The nanobody covered a surface of the human VAV3 SH3 domain made up of a hydrophobic patch on the strands, an adjoining loop and the proline-containing C-terminal tail. All structures and outcomes described here were computed, and none was measured.

Target sequence: PGLPKMQVIRNYSGTPPPALHEGPPLQLQAGDTVELLKGDAHSLFWQGRNLASGEVGFFPSDAVKPCPC

Starting nanobody: QVQLVETGGGLVQPGGSLRLSCTASGFTSTFYIDNWVRQAPGKGLEWLSSIRSVNGATTYADSVKGRFTISRDNAKNTLYLQMNSLQPDDTAVYFCARLVLSSTSPPKMYWGQGTQVTVSS

This is the structural model for those sequences.
């Protein structure tokens, strides 16, 4: 199943934090690839898996762009 | 039977302008992020700009900030990219892409077939 892949365009280390009801922040470095697991257009944060680390968490939706991969 | 179709590509001289269009059909969701992405000869894909359906918020790659403007006409279900001050290294196939988001379905990315832009004297 082909969930969208996103490319990280800026570092994110948990600031600003996800909302209290969401979940833990996902660490990102520019250039990483994130598999998008959940999101909607109203949300500032989406849930994904960082393919570099294998970790799942929440990250700012404006920190990523469609992956050209 | 969703579809995205780009039009408006062509040959333009350096310093010129061009407006690309992307007409969407068959989509039922109102929650999506529209994107412009390009691929120069022999290069990978480069994301250029996004616009959110819900609030119209836009973002741009640094390489095109100030020269390119993304917009939508909701009545025509059409996404635009206004490109100004074009240079030869803007030569590429330009694609529109729609990331459809839903609380009930997994996210899904849809792509158009692309339109060629050539900037040459």
């Amino acid at each position: 199943p082909g969930l969208p892949k996103m490319q990280v365009i800026r570092n994110y280390s948990g600031t600003p934090p996800p909302a209290l009801h969401e979940g833990p922040p996902l660490q990102l470095q520019a250039g990483d690839t994130v598999e998008l697991l959940k999101g909607d257009a109203h949300s500032l944060f989406w849930q994904g898996r960082n393919l570099a680390s294998g970790e799942v968490g929440f990250f700012p939706s404006d920190a990523v762009k469609p992956c050209p991969c | 039977q969703v579809q995205l179709v780009e039009t408006g590509g062509g040959l333009v001289q350096p310093g010129g302008s061009l407006r690309l269009s992307c007409t969407a059909s068959g989509f039922t969701s109102t929650f999506y992020i529209d994107n412009w992405v390009r691929q120069a000869p022999g290069k990978g894909l480069e994301w250029l700009s996004s616009i959110r359906s819900v609030n119209g918020a836009t973002t741009y790659a640094d390489s095109v900030k100030g020269r390119f403007t993304i917009s939508r006409d909701n009545a025509k279900n059409t996404l635009y990219l206004q490109m100004n001050s074009l240079q030869p290294d803007d030569t590429a196939v330009y694609f529109c892409a729609r990331l459809v988001l839903s609380s009930t379905s997994p996210p899904k990315m849809y792509w158009g077939q692309g339109t060629q832009v050539t900037v040459s004297s």

Numbering runs sequentially along each chain, without an antibody scheme. Initially, CDR3 lay across target P4, L36 and W46, CDR1 and CDR2 met the loop around target A41 and H42, and the framework rested against target K65, P66 and P68. All substitutions were made in the binder.

## Round 1: Y32I and V54L

Y32 in CDR1 only grazed target A41, while V54 in CDR2 lay against target A41 and H42. The pair was predicted to be neutral, and the starting design remained the current lead. I32 made no consistent contact, and L54 kept only target A41, suggesting some tolerance at this edge.

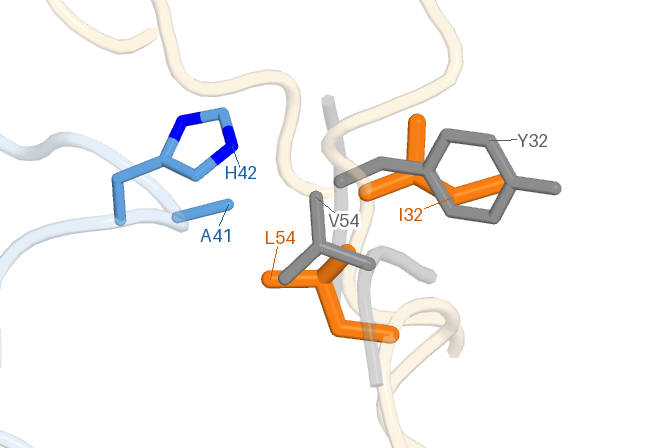
Y32I and V54L near target A41 and H42, with old side chains gray, new ones orange and target residues blue. The close-ups each come from a single predicted structure, whose polar contacts are dashed; the text follows the consensus of the predictions, so the two can differ.

## Round 2: F31H and T59E

F31 in CDR1 rested on target H42, and T59 in CDR2 had no persistent partner. The modelled interaction became much stronger, and both substitutions entered the current lead.

H31 retained target H42 and added a hydrogen bond to target D40, which a phenylalanine side chain cannot make. E59 formed a salt bridge with target K65, despite lying near the negatively charged target D62. Binder L101 also gained a backbone hydrogen bond with target A41. Better polar pairing probably helped, although this round could not divide the credit.

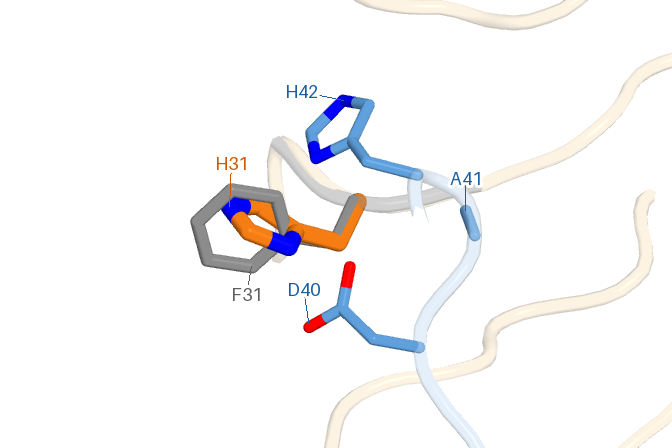
F31H beside target D40, A41 and H42.

## Round 3: R52L

R52 in CDR2 hydrogen-bonded to target S61 and the backbone of target A41. Leucine left the modelled interaction about the same and was not kept. It settled against target A41 and H42, so nonpolar contact may have offset the lost hydrogen bonds.

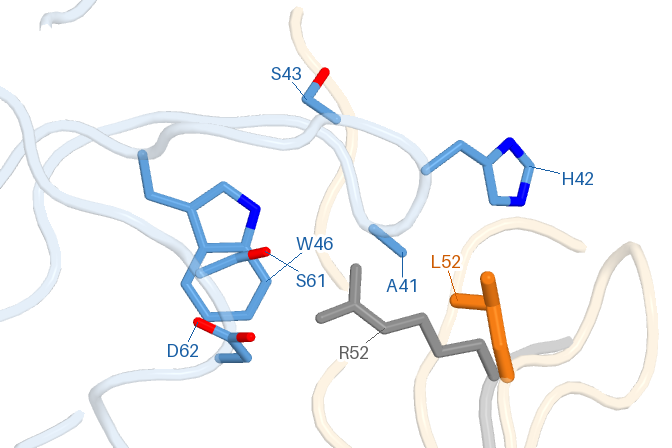
R52L with target A41, H42, S43 and S61.

## Round 4: L101G

L101 in CDR3 contacted target L36, G39, D40, A41 and W46, and its backbone hydrogen-bonded to that of target A41. The substitution was predicted to be strongly deleterious, so leucine stayed. Glycine merely skimmed the loop, and binder H31 lost its hydrogen bond to target D40. Removing the side chain probably both emptied a hydrophobic site and loosened the backbone.

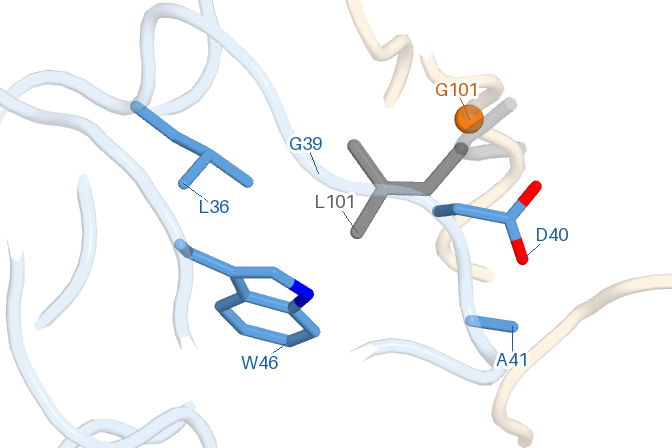
L101G among target L36, G39, D40, A41 and W46.

## Round 5: K108A

K108 in CDR3 made only glancing contact with target P4. With alanine, the modelled interaction grew slightly stronger, and K108A joined the current lead. A108 touched target P4 just as lightly, so the contacts did not explain the gain.

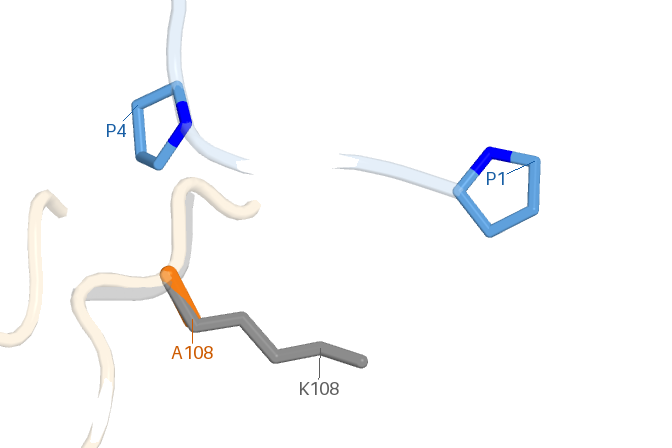
K108A near target P1 and P4.

## Round 6: V54Y

In the current lead, V54 leaned on target H42. Tyrosine was predicted to be neutral and was not adopted. Its larger ring found only the same partner, which, together with round 1, suggested that extra bulk here offered little.

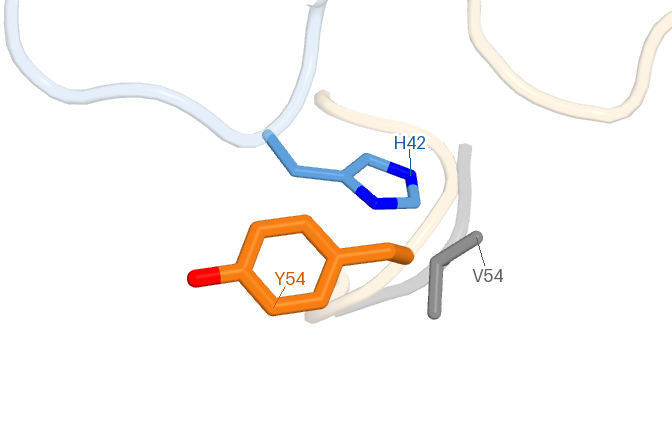
V54Y beside target H42.

## Round 7: I33V and L99Y

I33 in CDR1 touched target A41 and W46, while L99 in CDR3 sat among target P4, M6, L36 and W46. Together the substitutions made the modelled interaction much weaker, and both were dropped. The binder could not be placed reliably, leaving no contacts to interpret. Tyrosine may have crowded the hydrophobic patch, but the shorter valine could also have contributed.

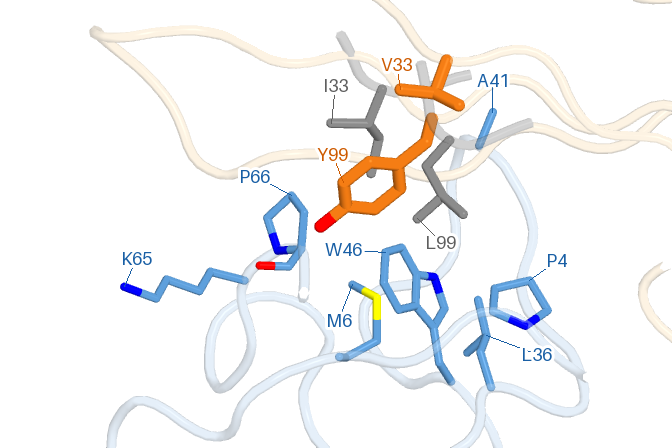
I33V and L99Y with target P4, M6, L36, A41 and W46.

## Round 8: H31L and L99F

H31 hydrogen-bonded to target D40 and touched target H42, and L99 occupied the patch around target W46. This pair was predicted to be strongly deleterious, leaving the current lead unchanged. Again, no dependable binding geometry emerged. Leucine could not supply histidine's hydrogen bond, and phenylalanine may have fitted poorly at position 99, but neither effect was isolated.

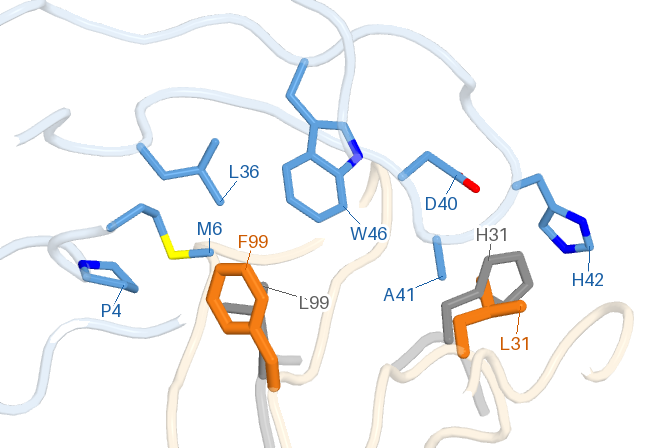
H31L and L99F with target P4, M6, L36, D40, H42 and W46.

## Round 9: R52F

R52 donated hydrogen bonds to target S61 and the backbones of target A41 and S43. The modelled interaction was essentially unchanged with phenylalanine, and arginine was retained. Like leucine earlier, F52 lay against target A41 and H42, apparently another even exchange of polar for nonpolar contact.

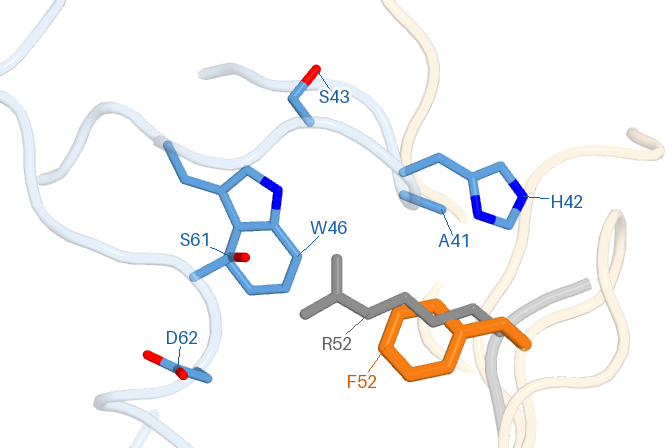
R52F with target A41, H42, S43 and S61.

## Round 10: M109Y

M109 in CDR3 lay against target P4 and P66. Tyrosine made the modelled interaction far weaker and was discarded.

Y109 kept both prolines, reached target C67 and P68, and hydrogen-bonded to the backbones of target K5 and C67. However, the binder shifted, losing the hydrogen bonds from H31 to target D40 and from R52 to target A41, along with the contact between framework L45 and target P68. Accommodating the rigid ring probably cost more across the interface than it gained locally.

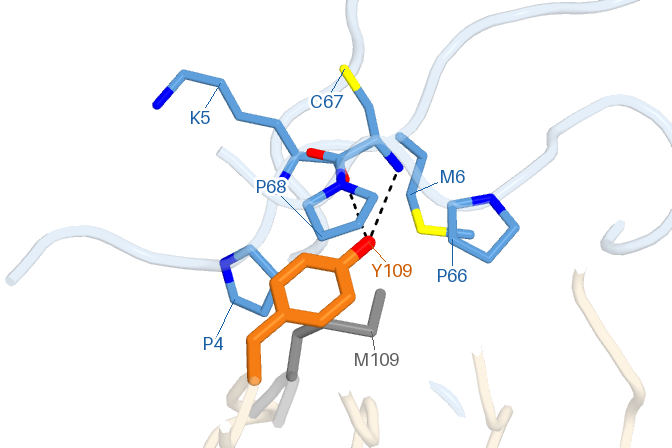
M109Y among target P4, K5, P66, C67 and P68.

## Round 11: S102L

S102 in CDR3 only brushed target G39 and D40. Leucine was predicted to be slightly beneficial and was carried forward. It remained at the fringe of the same residues, with no new contact to account for the improvement.

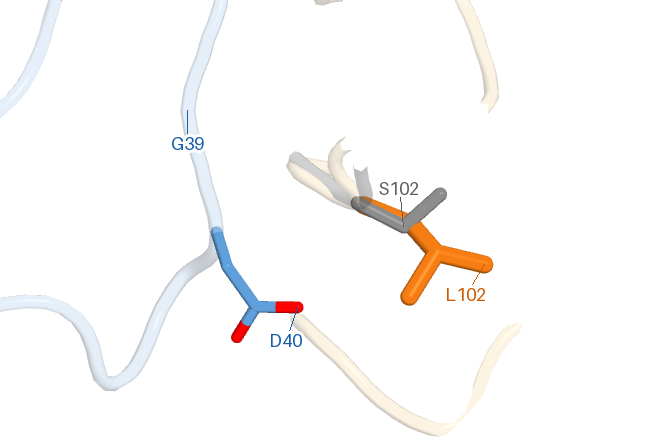
S102L near target G39 and D40.

## Round 12: M109L

M109 still contacted target P4 and P66. A slight strengthening of the modelled interaction brought M109L into the current lead. Leucine kept the same partners. Being compact and less flexible than methionine, it may have suited the proline rings without forcing the shift seen with tyrosine.

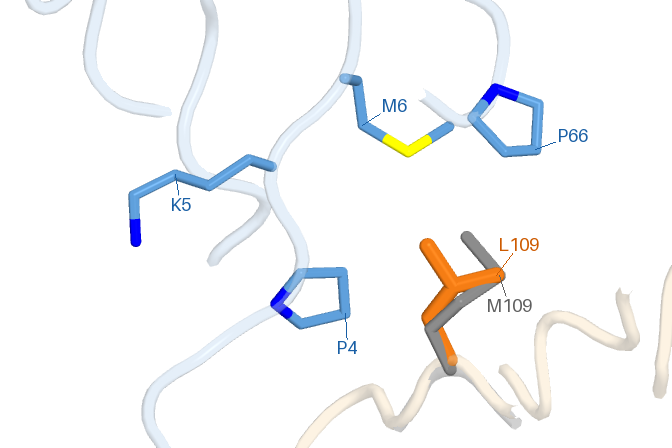
M109L with target P4 and P66.

## Round 13: H31F

This substitution restored the starting residue where H31 bonded to target D40 and rested on target H42. It was predicted to be deleterious, so histidine stayed. F31 lost those interactions and only grazed target D40 and A41. Because binder E59 remained, this comparison showed a predicted benefit from histidine itself, probably through its hydrogen bond.

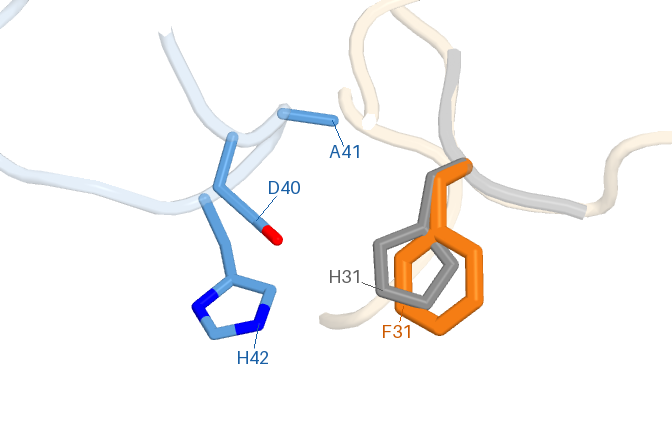
H31F beside target D40, A41 and H42.

## Round 14: L99W and L102K

L99 nestled among target P4, M6, L36 and W46, whereas L102 scarcely reached target G39 and D40. The modelled interaction weakened sharply, and neither substitution was kept. The variant had no reliable placement on the target. Crowding by tryptophan would fit the earlier aromatic variants at position 99, although a cost from lysine could not be excluded.

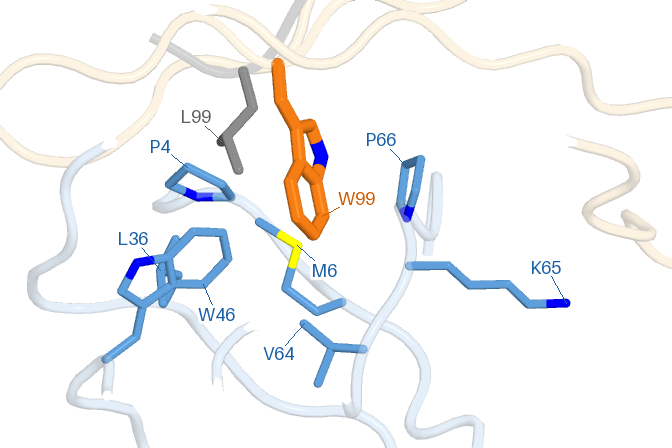
L99W among target P4, M6, L36 and W46.

## Round 15: L101G

Glycine was tried in the updated current lead, where L101 still spanned target L36, W46 and G39 to A41. It was again predicted to be strongly deleterious and was rejected. Most of the packing disappeared, as did the hydrogen bonds from binder positions 101, 31 and 103 to target A41, D40 and G39, respectively. L101 therefore seemed to hold its neighbours in place too.

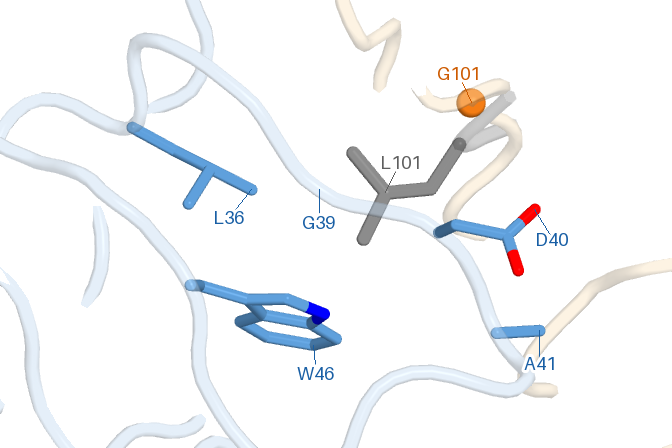
L101G with target L36, G39, D40, A41 and W46.

## What the predictions favored

The best design was the lead from round 12, carrying F31H, T59E, S102L, K108A and M109L. Its modelled interaction was much stronger than that of the starting nanobody.

Final sequence: QVQLVETGGGLVQPGGSLRLSCTASGFTSTHYIDNWVRQAPGKGLEWLSSIRSVNGATEYADSVKGRFTISRDNAKNTLYLQMNSLQPDDTAVYFCARLVLLSTSPPALYWGQGTQVTVSS

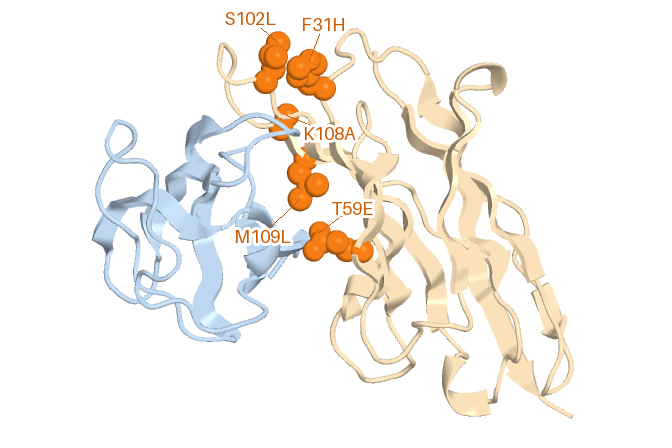
The final complex, with the target pale blue, the binder pale orange and side chains that differ from the start as orange spheres.

The predictions favored an aliphatic core in CDR3: L99 on target P4, M6, L36 and W46, L101 linking that patch to the loop, and L109 against target P4 and P66. Around it, binder I33 and P107 extended the packing, and framework L45, W47 and W111 covered the C-terminal stretch.

At the rim, they favored histidine at position 31, able to hydrogen-bond to target D40. Binder E59 paired with target K65, though it was never tested alone. Position 52 accepted arginine or the hydrophobic residues tried, position 54 tolerated more bulk, and the small gains at 102 and 108 remained unexplained.

The changes to avoid were glycine at 101, loss of the hydrogen-bonding side chain at 31 and tyrosine at 109. Aromatic residues at 99 were probably unfavorable too, although each came with a second substitution. Overall, the predictions preferred leucine-sized side chains in the core that left the surrounding polar contacts aligned.